User: A tyrosine on a helix marks the site on this target, a bacterial XRE family transcriptional regulator. The binder is an 87-residue minibinder.

Target sequence: MSKTITPWGRQCKAQLAIKGISLTGLSDATGLSRTYLSAIINGRITAPSETINKINQALDIQQEANACL

Starting binder: NLAALLGDSPEARRARREKLREMFEMDESFSSPDDIDAVWDELDEEDQRLLARALQDAEALSEAQLRRVSARVDEAMDRVAERKRRR

Structure prediction before any mutation:
């Protein structure tokens, strides 16, 4: 397992903590499974831009759909 | 490789727990290695194989496959959590 969390993934974790939202809460807000969200946020899989946009909207993140900055 | 993740050996279980641990560290309900093993055991053989592929090389799977296996893991986690509440 060579992939590591990205800056975007760290921002996601920060926003979850700031908003007091659990992974289950994010799952409910996005319609995505908790496992899928965890894998995306921790950098284990690459998600399409539509999925990234859903996560950004739920977490109030203003980044472009390409989260590799 | 994939075969290393699919067996019933202690080595295979340890490898699966290590790879799955990050998914459970953000969920208050699932913190122990025994819970991770129970989640794996709830999956049927097809979903176990698909999850192992995802853990080994997620790029080999389509988005639909990743979403499917992820949803199955969520269902398994819920079943394990329900059994714990009933004990």
């Amino acid at each position: 397992m060579s992939k590591t969390i990205t800056p975007w993934g760290r921002q996601c974790k920060a926003q979850l903590a700031i908003k007091g939202i659990s992974l289950t809460g994010l799952s409910d807000a996005t319609g995505l499974s908790r496992t899928y969200l965890s894998a995306i946020i921790n950098g284990r899989i690459t998600a399409p831009s539509e999925t990234i946009n859903k996560i950004n909207q739920a977490l109030d993140i203003q980044q472009e759909a390409n989260a590799c900055l | 490789n994939l075969a290393a993740l699919l067996g019933d050996s202690p080595e295979a279980r340890r490898a699966r727990r290590e790879k799955l641990r990050e998914m459970f560290e953000m969920d208050e309900s699932f913190s122990s290695p025994d819970d991770i093993d129970a989640v794996w055991d709830e999956l049927d053989e097809e979903d176990q194989r698909l999850l192992a592929r995802a853990l080994q090389d997620a790029e080999a799977l389509s988005e639909a496959q990743l979403r499917r296996v992820s949803a199955r893991v969520d269902e398994a986690m819920d079943r394990v959590a329900e059994r714990k509440r009933r004990r």

What does the binder mutation S70H do?

Advisor: All structures and binding outcomes here come from computation, not from measurement. The reference, meaning the best design so far, is the starting binder, whose S70 sits on helix 5 against target T35 and Y36. With histidine, predicted binding is greatly reduced. The binder cannot be placed reliably, perhaps because a bulky polar ring suits this spot poorly.

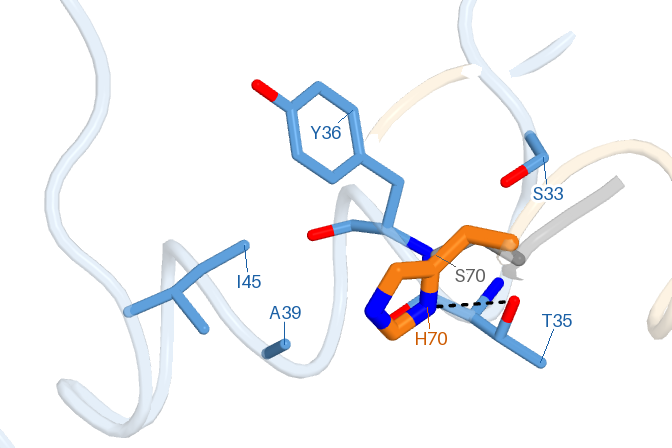
S70H near target T35 and Y36, with the old side chain gray, the new one orange and target residues blue. Here and below, any dashes link polar atoms that lie close in one sampled model; the text follows the consensus of the predictions, so the two can differ.

User: What about E59N?

Advisor: Binder E59 lies in a loop and makes no lasting contact with the target. Predicted binding is essentially unchanged, so the reference stays. Asparagine makes no lasting contact either, which probably explains the indifference.

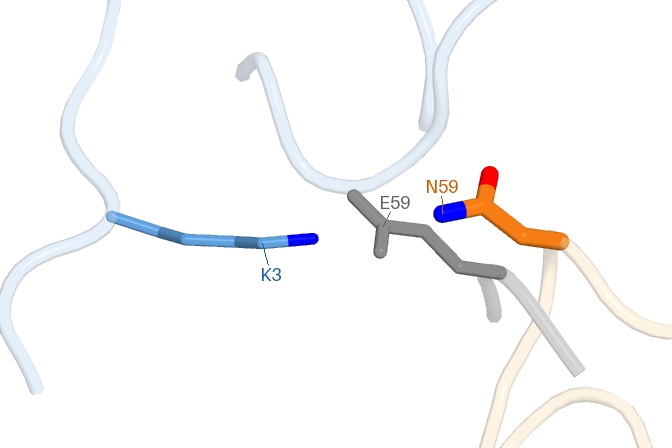
E59N, shown with target K3.

User: How does D74F fare?

Advisor: Binder D74, on helix 5, touches target S33, forms a salt bridge with R34 and hydrogen-bonds to the backbone of R34 and T35. The mutation comes out far behind in the prediction. No dependable pose emerges, plausibly because phenylalanine can neither pair with the arginine nor accept those hydrogen bonds.

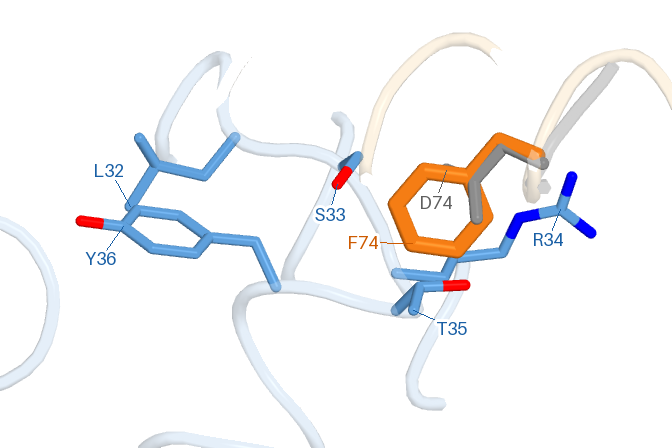
D74F laid onto the earlier pose, beside target S33, R34 and T35.

User: And E22Y?

Advisor: Binder E22, on helix 2, only grazes target N42 and R44. The swap is predicted to be harmless but no help, and is not kept. Tyrosine rests against both, its backbone hydrogen-bonds to target S38 and N42, and binder E63 gains a bond to target Y36. The contacts do not explain why this brings no benefit.

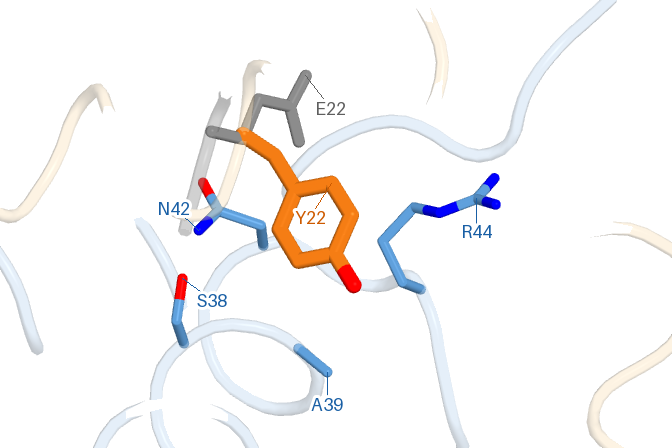
E22Y with target S38, N42 and R44.

User: What happens with D74G?

Advisor: This removes the side chain that engages target R34 and T35. Predicted binding is sharply reduced, with no reliable placement. Since a large replacement and a tiny one both lose, the carboxylate itself probably matters, though glycine may also loosen the helix.

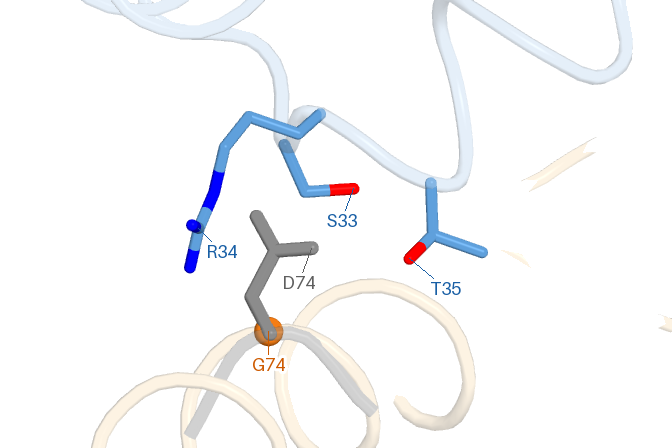
D74G laid onto the earlier pose, near target S33, R34 and T35.

User: What does M26F+E59S+S70F do?

Advisor: In the binder, loop residue M26 touches target K13 and L23, E59 has no steady partner, and S70 meets target T35 and Y36. Predicted binding is improved, and this becomes the reference. F26 lies against target L23, R34, T35 and S38, while S59 stays free. F70 covers target T35, Y36 and I45, with backbone hydrogen bonds to S33 and T35. The rings likely bury more nonpolar surface, but this trial cannot divide the credit.

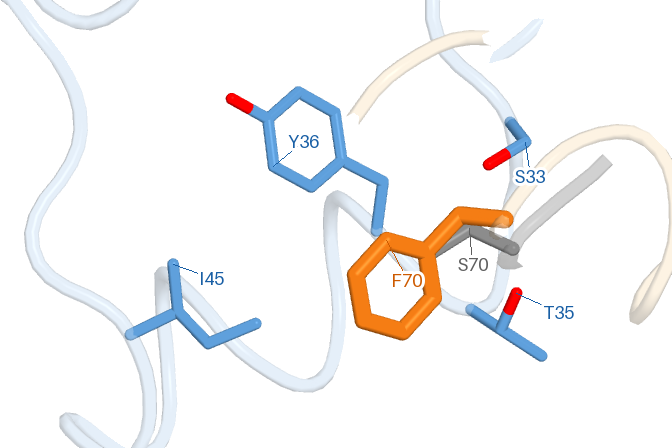
S70F among target S33, T35, Y36 and I45.

User: How about M23A?

Advisor: Binder M23, on helix 2, contacts target T35 and A39, and its backbone bonds to S38. Alanine is predicted to be harmful. Only the backbone bond survives, and binder F26 slips from target R34 and T35 toward K13 and I41. Methionine may both fill space and steady its neighbor.

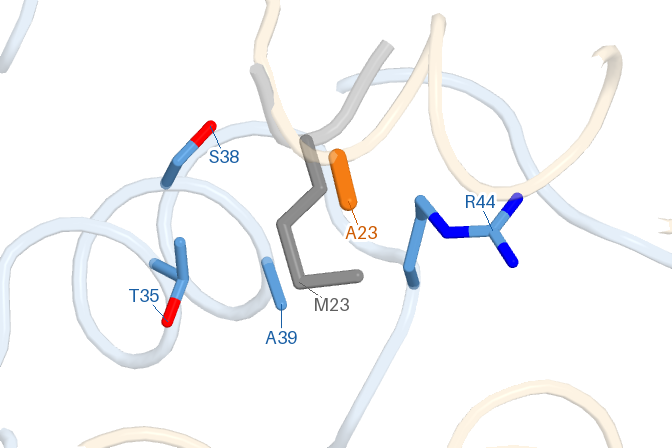
M23A with target T35, S38 and A39.

User: And F70H?

Advisor: Binder F70 spans target T35, Y36 and I45. Histidine falls far behind in the prediction, leaving the binder's position uncertain. A ring alone seems insufficient, and this patch probably prefers a nonpolar one.

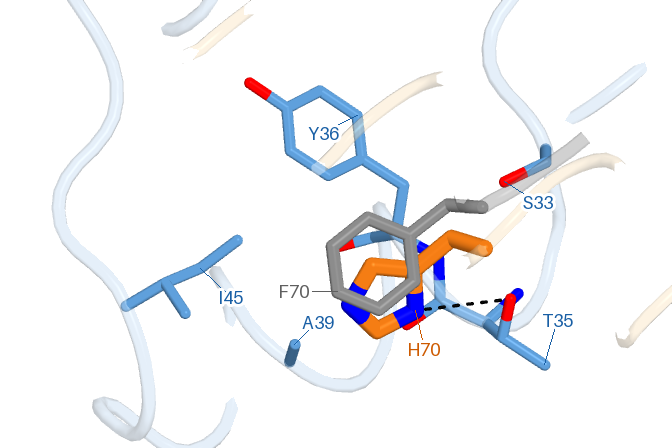
F70H beside target T35, Y36 and I45.

User: What comes of F24Y?

Advisor: Binder F24, in a loop, leans on target T35. Predicted binding is reduced. Tyrosine keeps that contact, and the backbone of binder E22 gains bonds to target S38 and N42, so the contacts leave the loss unexplained.

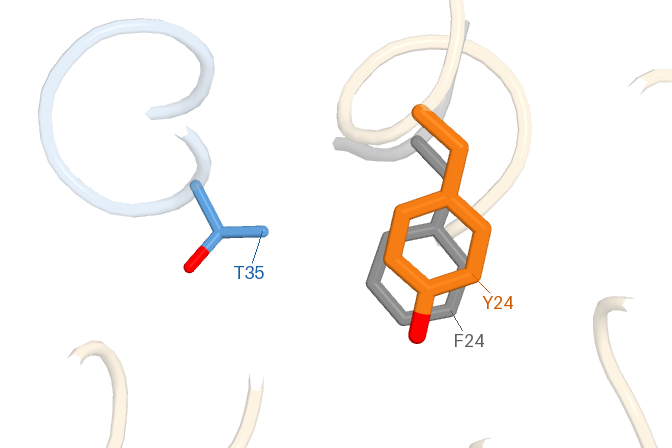
F24Y next to target T35.

User: What about E22V?

Advisor: In the current reference, binder E22 touches target N42 and forms a salt bridge with R44. Valine comes out ahead in the prediction and is carried forward. It nestles against both residues and bonds through its backbone to target S38, while binder L55 reaches target R44. As tyrosine is neutral here in the starting design, a compact nonpolar shape may be what helps, though the backgrounds differ.

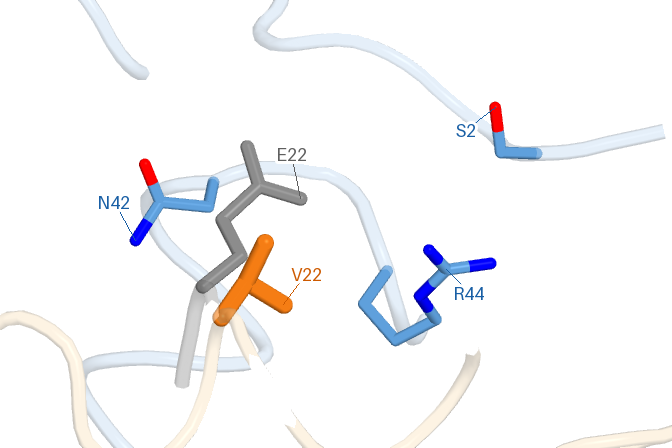
E22V with target S2, N42 and R44.

User: What does F70H do in this reference?

Advisor: Binder F70 now contacts target A39 as well as T35, Y36 and I45. The mutation is predicted to be harmful, though less severely than before. Histidine stays on target T35 and Y36 but loses A39 and I45, suggesting that phenylalanine's advantage lies in reaching those nonpolar residues.

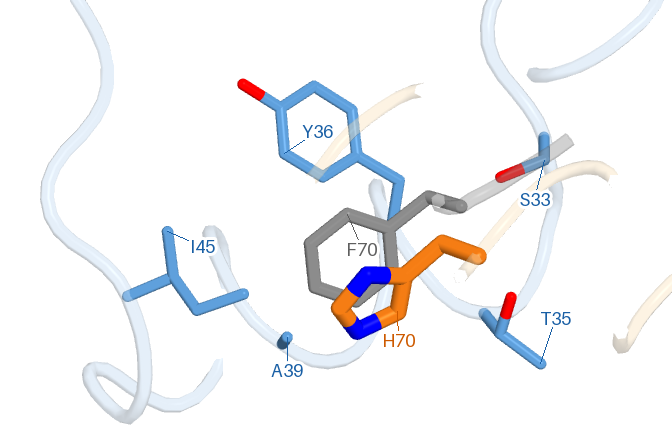
F70H with target T35, Y36, A39 and I45.

User: How does V22E+L66A+R67S fare?

Advisor: Binder V22 sits against target N42 and R44. On helix 5, L66 touches target Y36 and P48, while R67 meets target L32 and bonds to the backbone of G31. Predicted binding is greatly reduced. E22 forms a salt bridge with target R44, but A66 keeps only target Y36, which S67 merely brushes. Undoing the valine and shortening the helix side chains could each contribute.

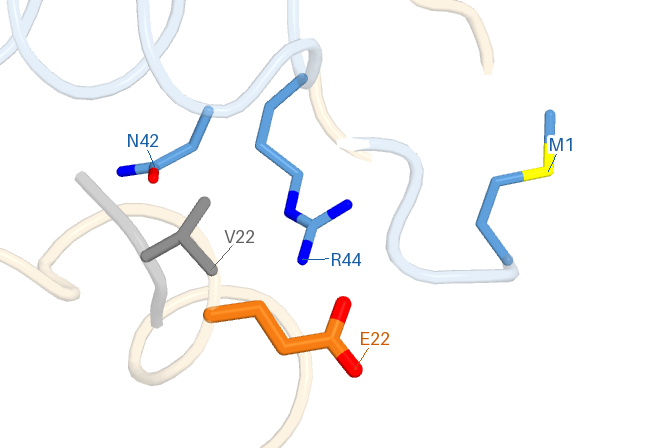
V22E near target M1, N42 and R44.

User: And A54L+E63Y+F70V?

Advisor: Binder A54, on helix 4, skims target I45. E63, on helix 5, touches target P48 and E50 and hydrogen-bonds to T51, and F70 covers the patch around target Y36. The set comes out far behind in the prediction, without a trustworthy pose. Losing the phenylalanine is a plausible cause, but the other mutations cannot be cleared.

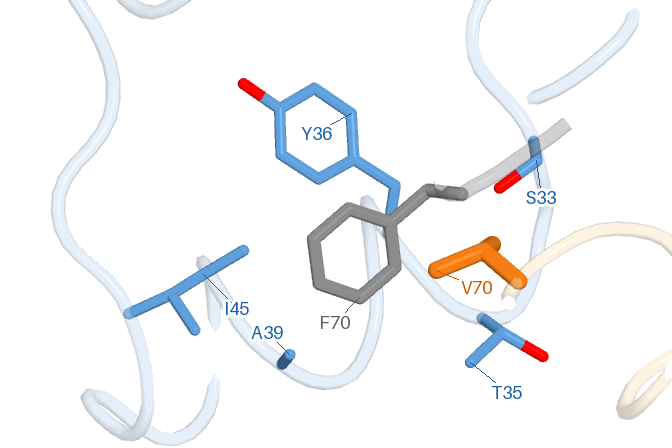
F70V among target T35, Y36, A39 and I45.

User: What happens with F26Q?

Advisor: Binder F26 lies against target L23, R34, T35 and S38. Glutamine is predicted to be very harmful. It retains only target L23, and binder L55 leaves target R44. A flexible polar amide apparently cannot replace the ring's broad surface.

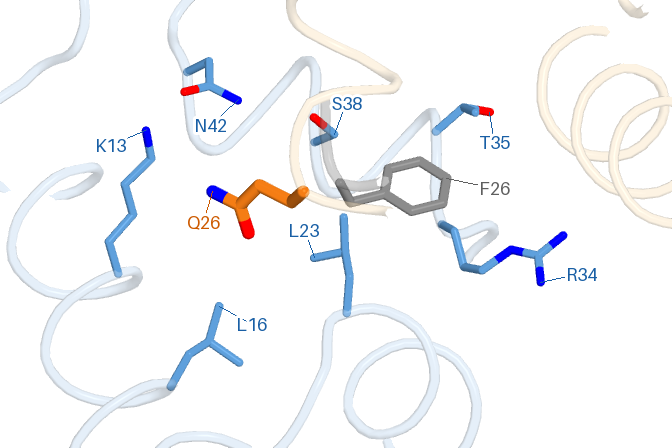
F26Q with target L23, R34, T35 and S38.

User: What about K19R+A58K+A71Q?

Advisor: Binder K19, on helix 2, bonds through its backbone to target R44, close to that like charge. Loop residue A58 touches target I45, and A71, on helix 5, grazes target S33. Predicted binding is sharply reduced, and no placement is convincing. Crowding, or more positive charge near target R44, might be responsible, but no mutation is tested alone.

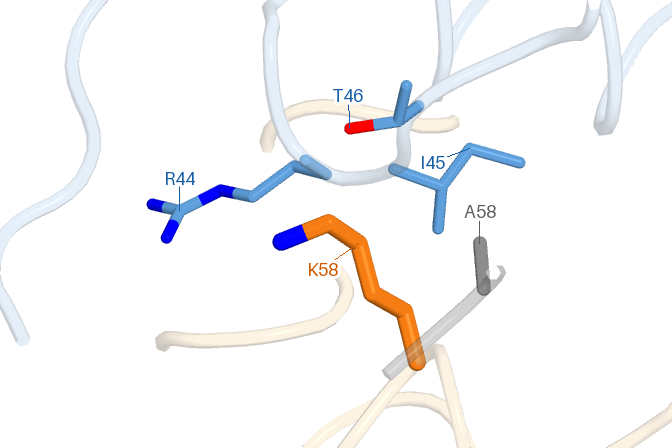
A58K beside target R44, I45 and T46.

User: How about V22E+A54L+V73S?

Advisor: Binder V22 contacts target N42 and R44, A54 skims target I45, and V73, on helix 5, rests on target T35. This combination comes out behind in the prediction. E22 makes just a backbone bond to target R44, L54 still hardly reaches target I45, and S73 has no steady partner. Lost nonpolar contact at either valine may account for it.

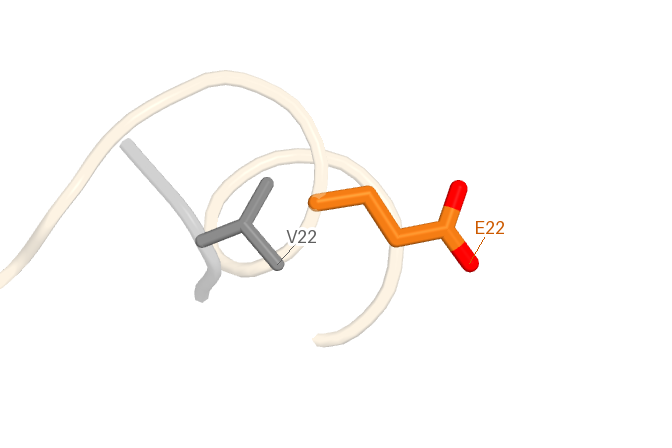
V22E with the old binder laid onto the new pose and no target residue close enough to draw.

User: What does E25D do?

Advisor: Binder E25, in a loop, forms a salt bridge with target K13 and a hydrogen bond with N42. The mutation is predicted to be helpful and joins the reference. The pose shifts: D25 pairs with target R44 and bonds to S38, the backbones of binder V22 and M23 bond to target R44, and M23 meets target I45. With the charge unchanged, the shorter reach probably favors this different seating of the loop.

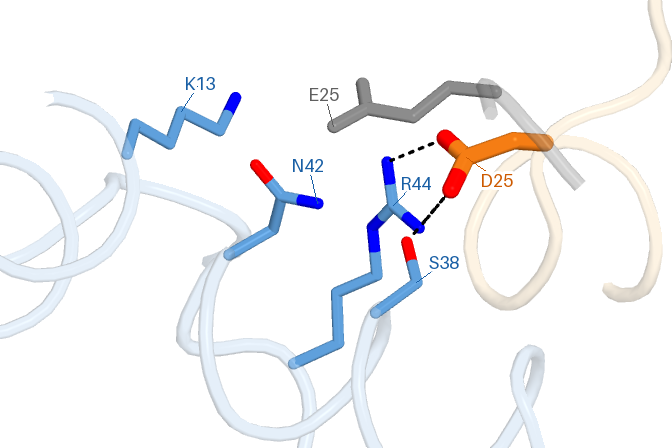
E25D with target K13, S38, N42 and R44.

User: And D25Y?

Advisor: Binder D25 engages target S38 and R44. With tyrosine, predicted binding is greatly reduced. The ring only brushes target S38 and N42, the salt bridge is gone, and binder M23 loses target R44 and I45. The short acid seems to hold this stretch in place.

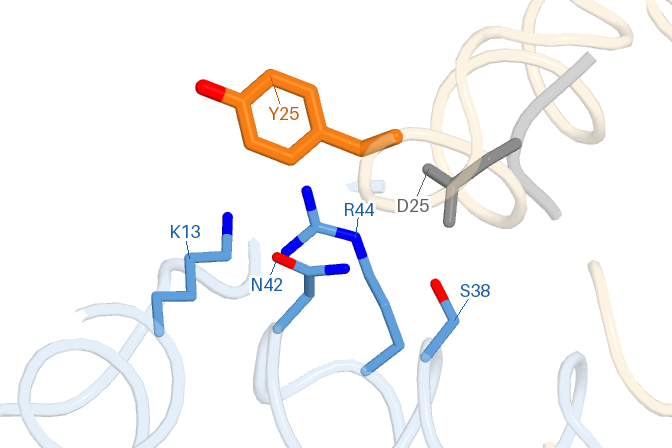
D25Y near target S38, N42 and R44.

User: What comes of F24Q+L61F+F70A?

Advisor: Binder F24 touches target T35, loop residue L61 has no steady partner, and F70 covers target T35, Y36, A39 and I45. The variant lands far behind in the prediction. The pose shifts, neither Q24 nor F61 holds a contact, and A70 misses target A39 and I45. Removing the interface rings is the likely cost, although their shares cannot be separated.

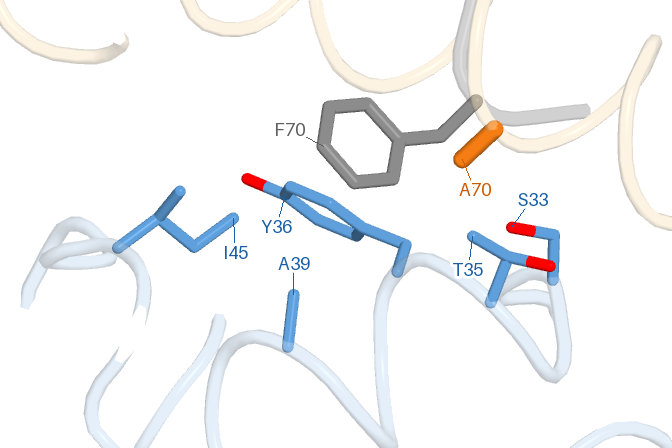
F70A with target T35, Y36, A39 and I45.

User: Which design is best overall, and what does this target want?

Advisor: The best carries E22V+E25D+M26F+E59S+S70F. Its predicted binding is greatly improved over the start, and its interface is modelled with confidence.

Final binder: NLAALLGDSPEARRARREKLRVMFDFDESFSSPDDIDAVWDELDEEDQRLLARALQDASALSEAQLRRVFARVDEAMDRVAERKRRR

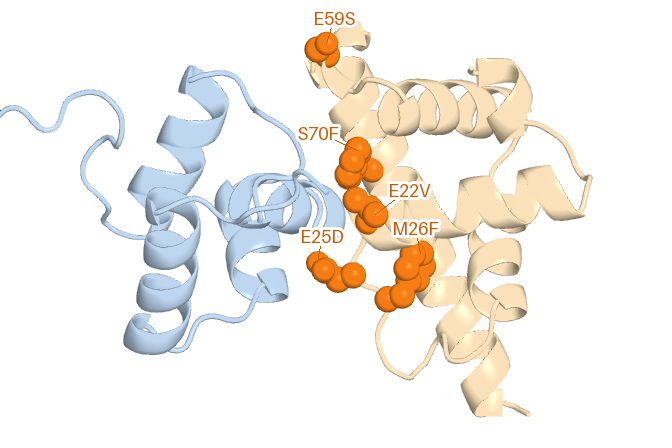
The whole final complex, with the target pale blue, the binder pale orange and side chains that differ from the start as orange spheres.

On binder helix 5, the predictions favor phenylalanine at 70, covering target T35, Y36, A39 and I45, and aspartate at 74, which joins D78 in pairing with target R34. Binder E63 and R67 flank target Y36, though neither is tested alone.

Around the end of binder helix 2, they favor a compact valine at 22, methionine at 23, phenylalanine at 24 and a short acid at 25 facing target S38 and R44. Phenylalanine is preferred to glutamine at 26, but that comparison precedes the pose shift, and F26 is not among the final contacts. Binder position 59 appears tolerant.

The predictions argue against histidine at 70, losing the acid at 25 or 74, trimming 23 to alanine, and adding a hydroxyl at 24. Overall, they favor a binder that lays nonpolar side chains over the target's T35, Y36 and I45 patch and sets short acids against its arginines, R34 and R44.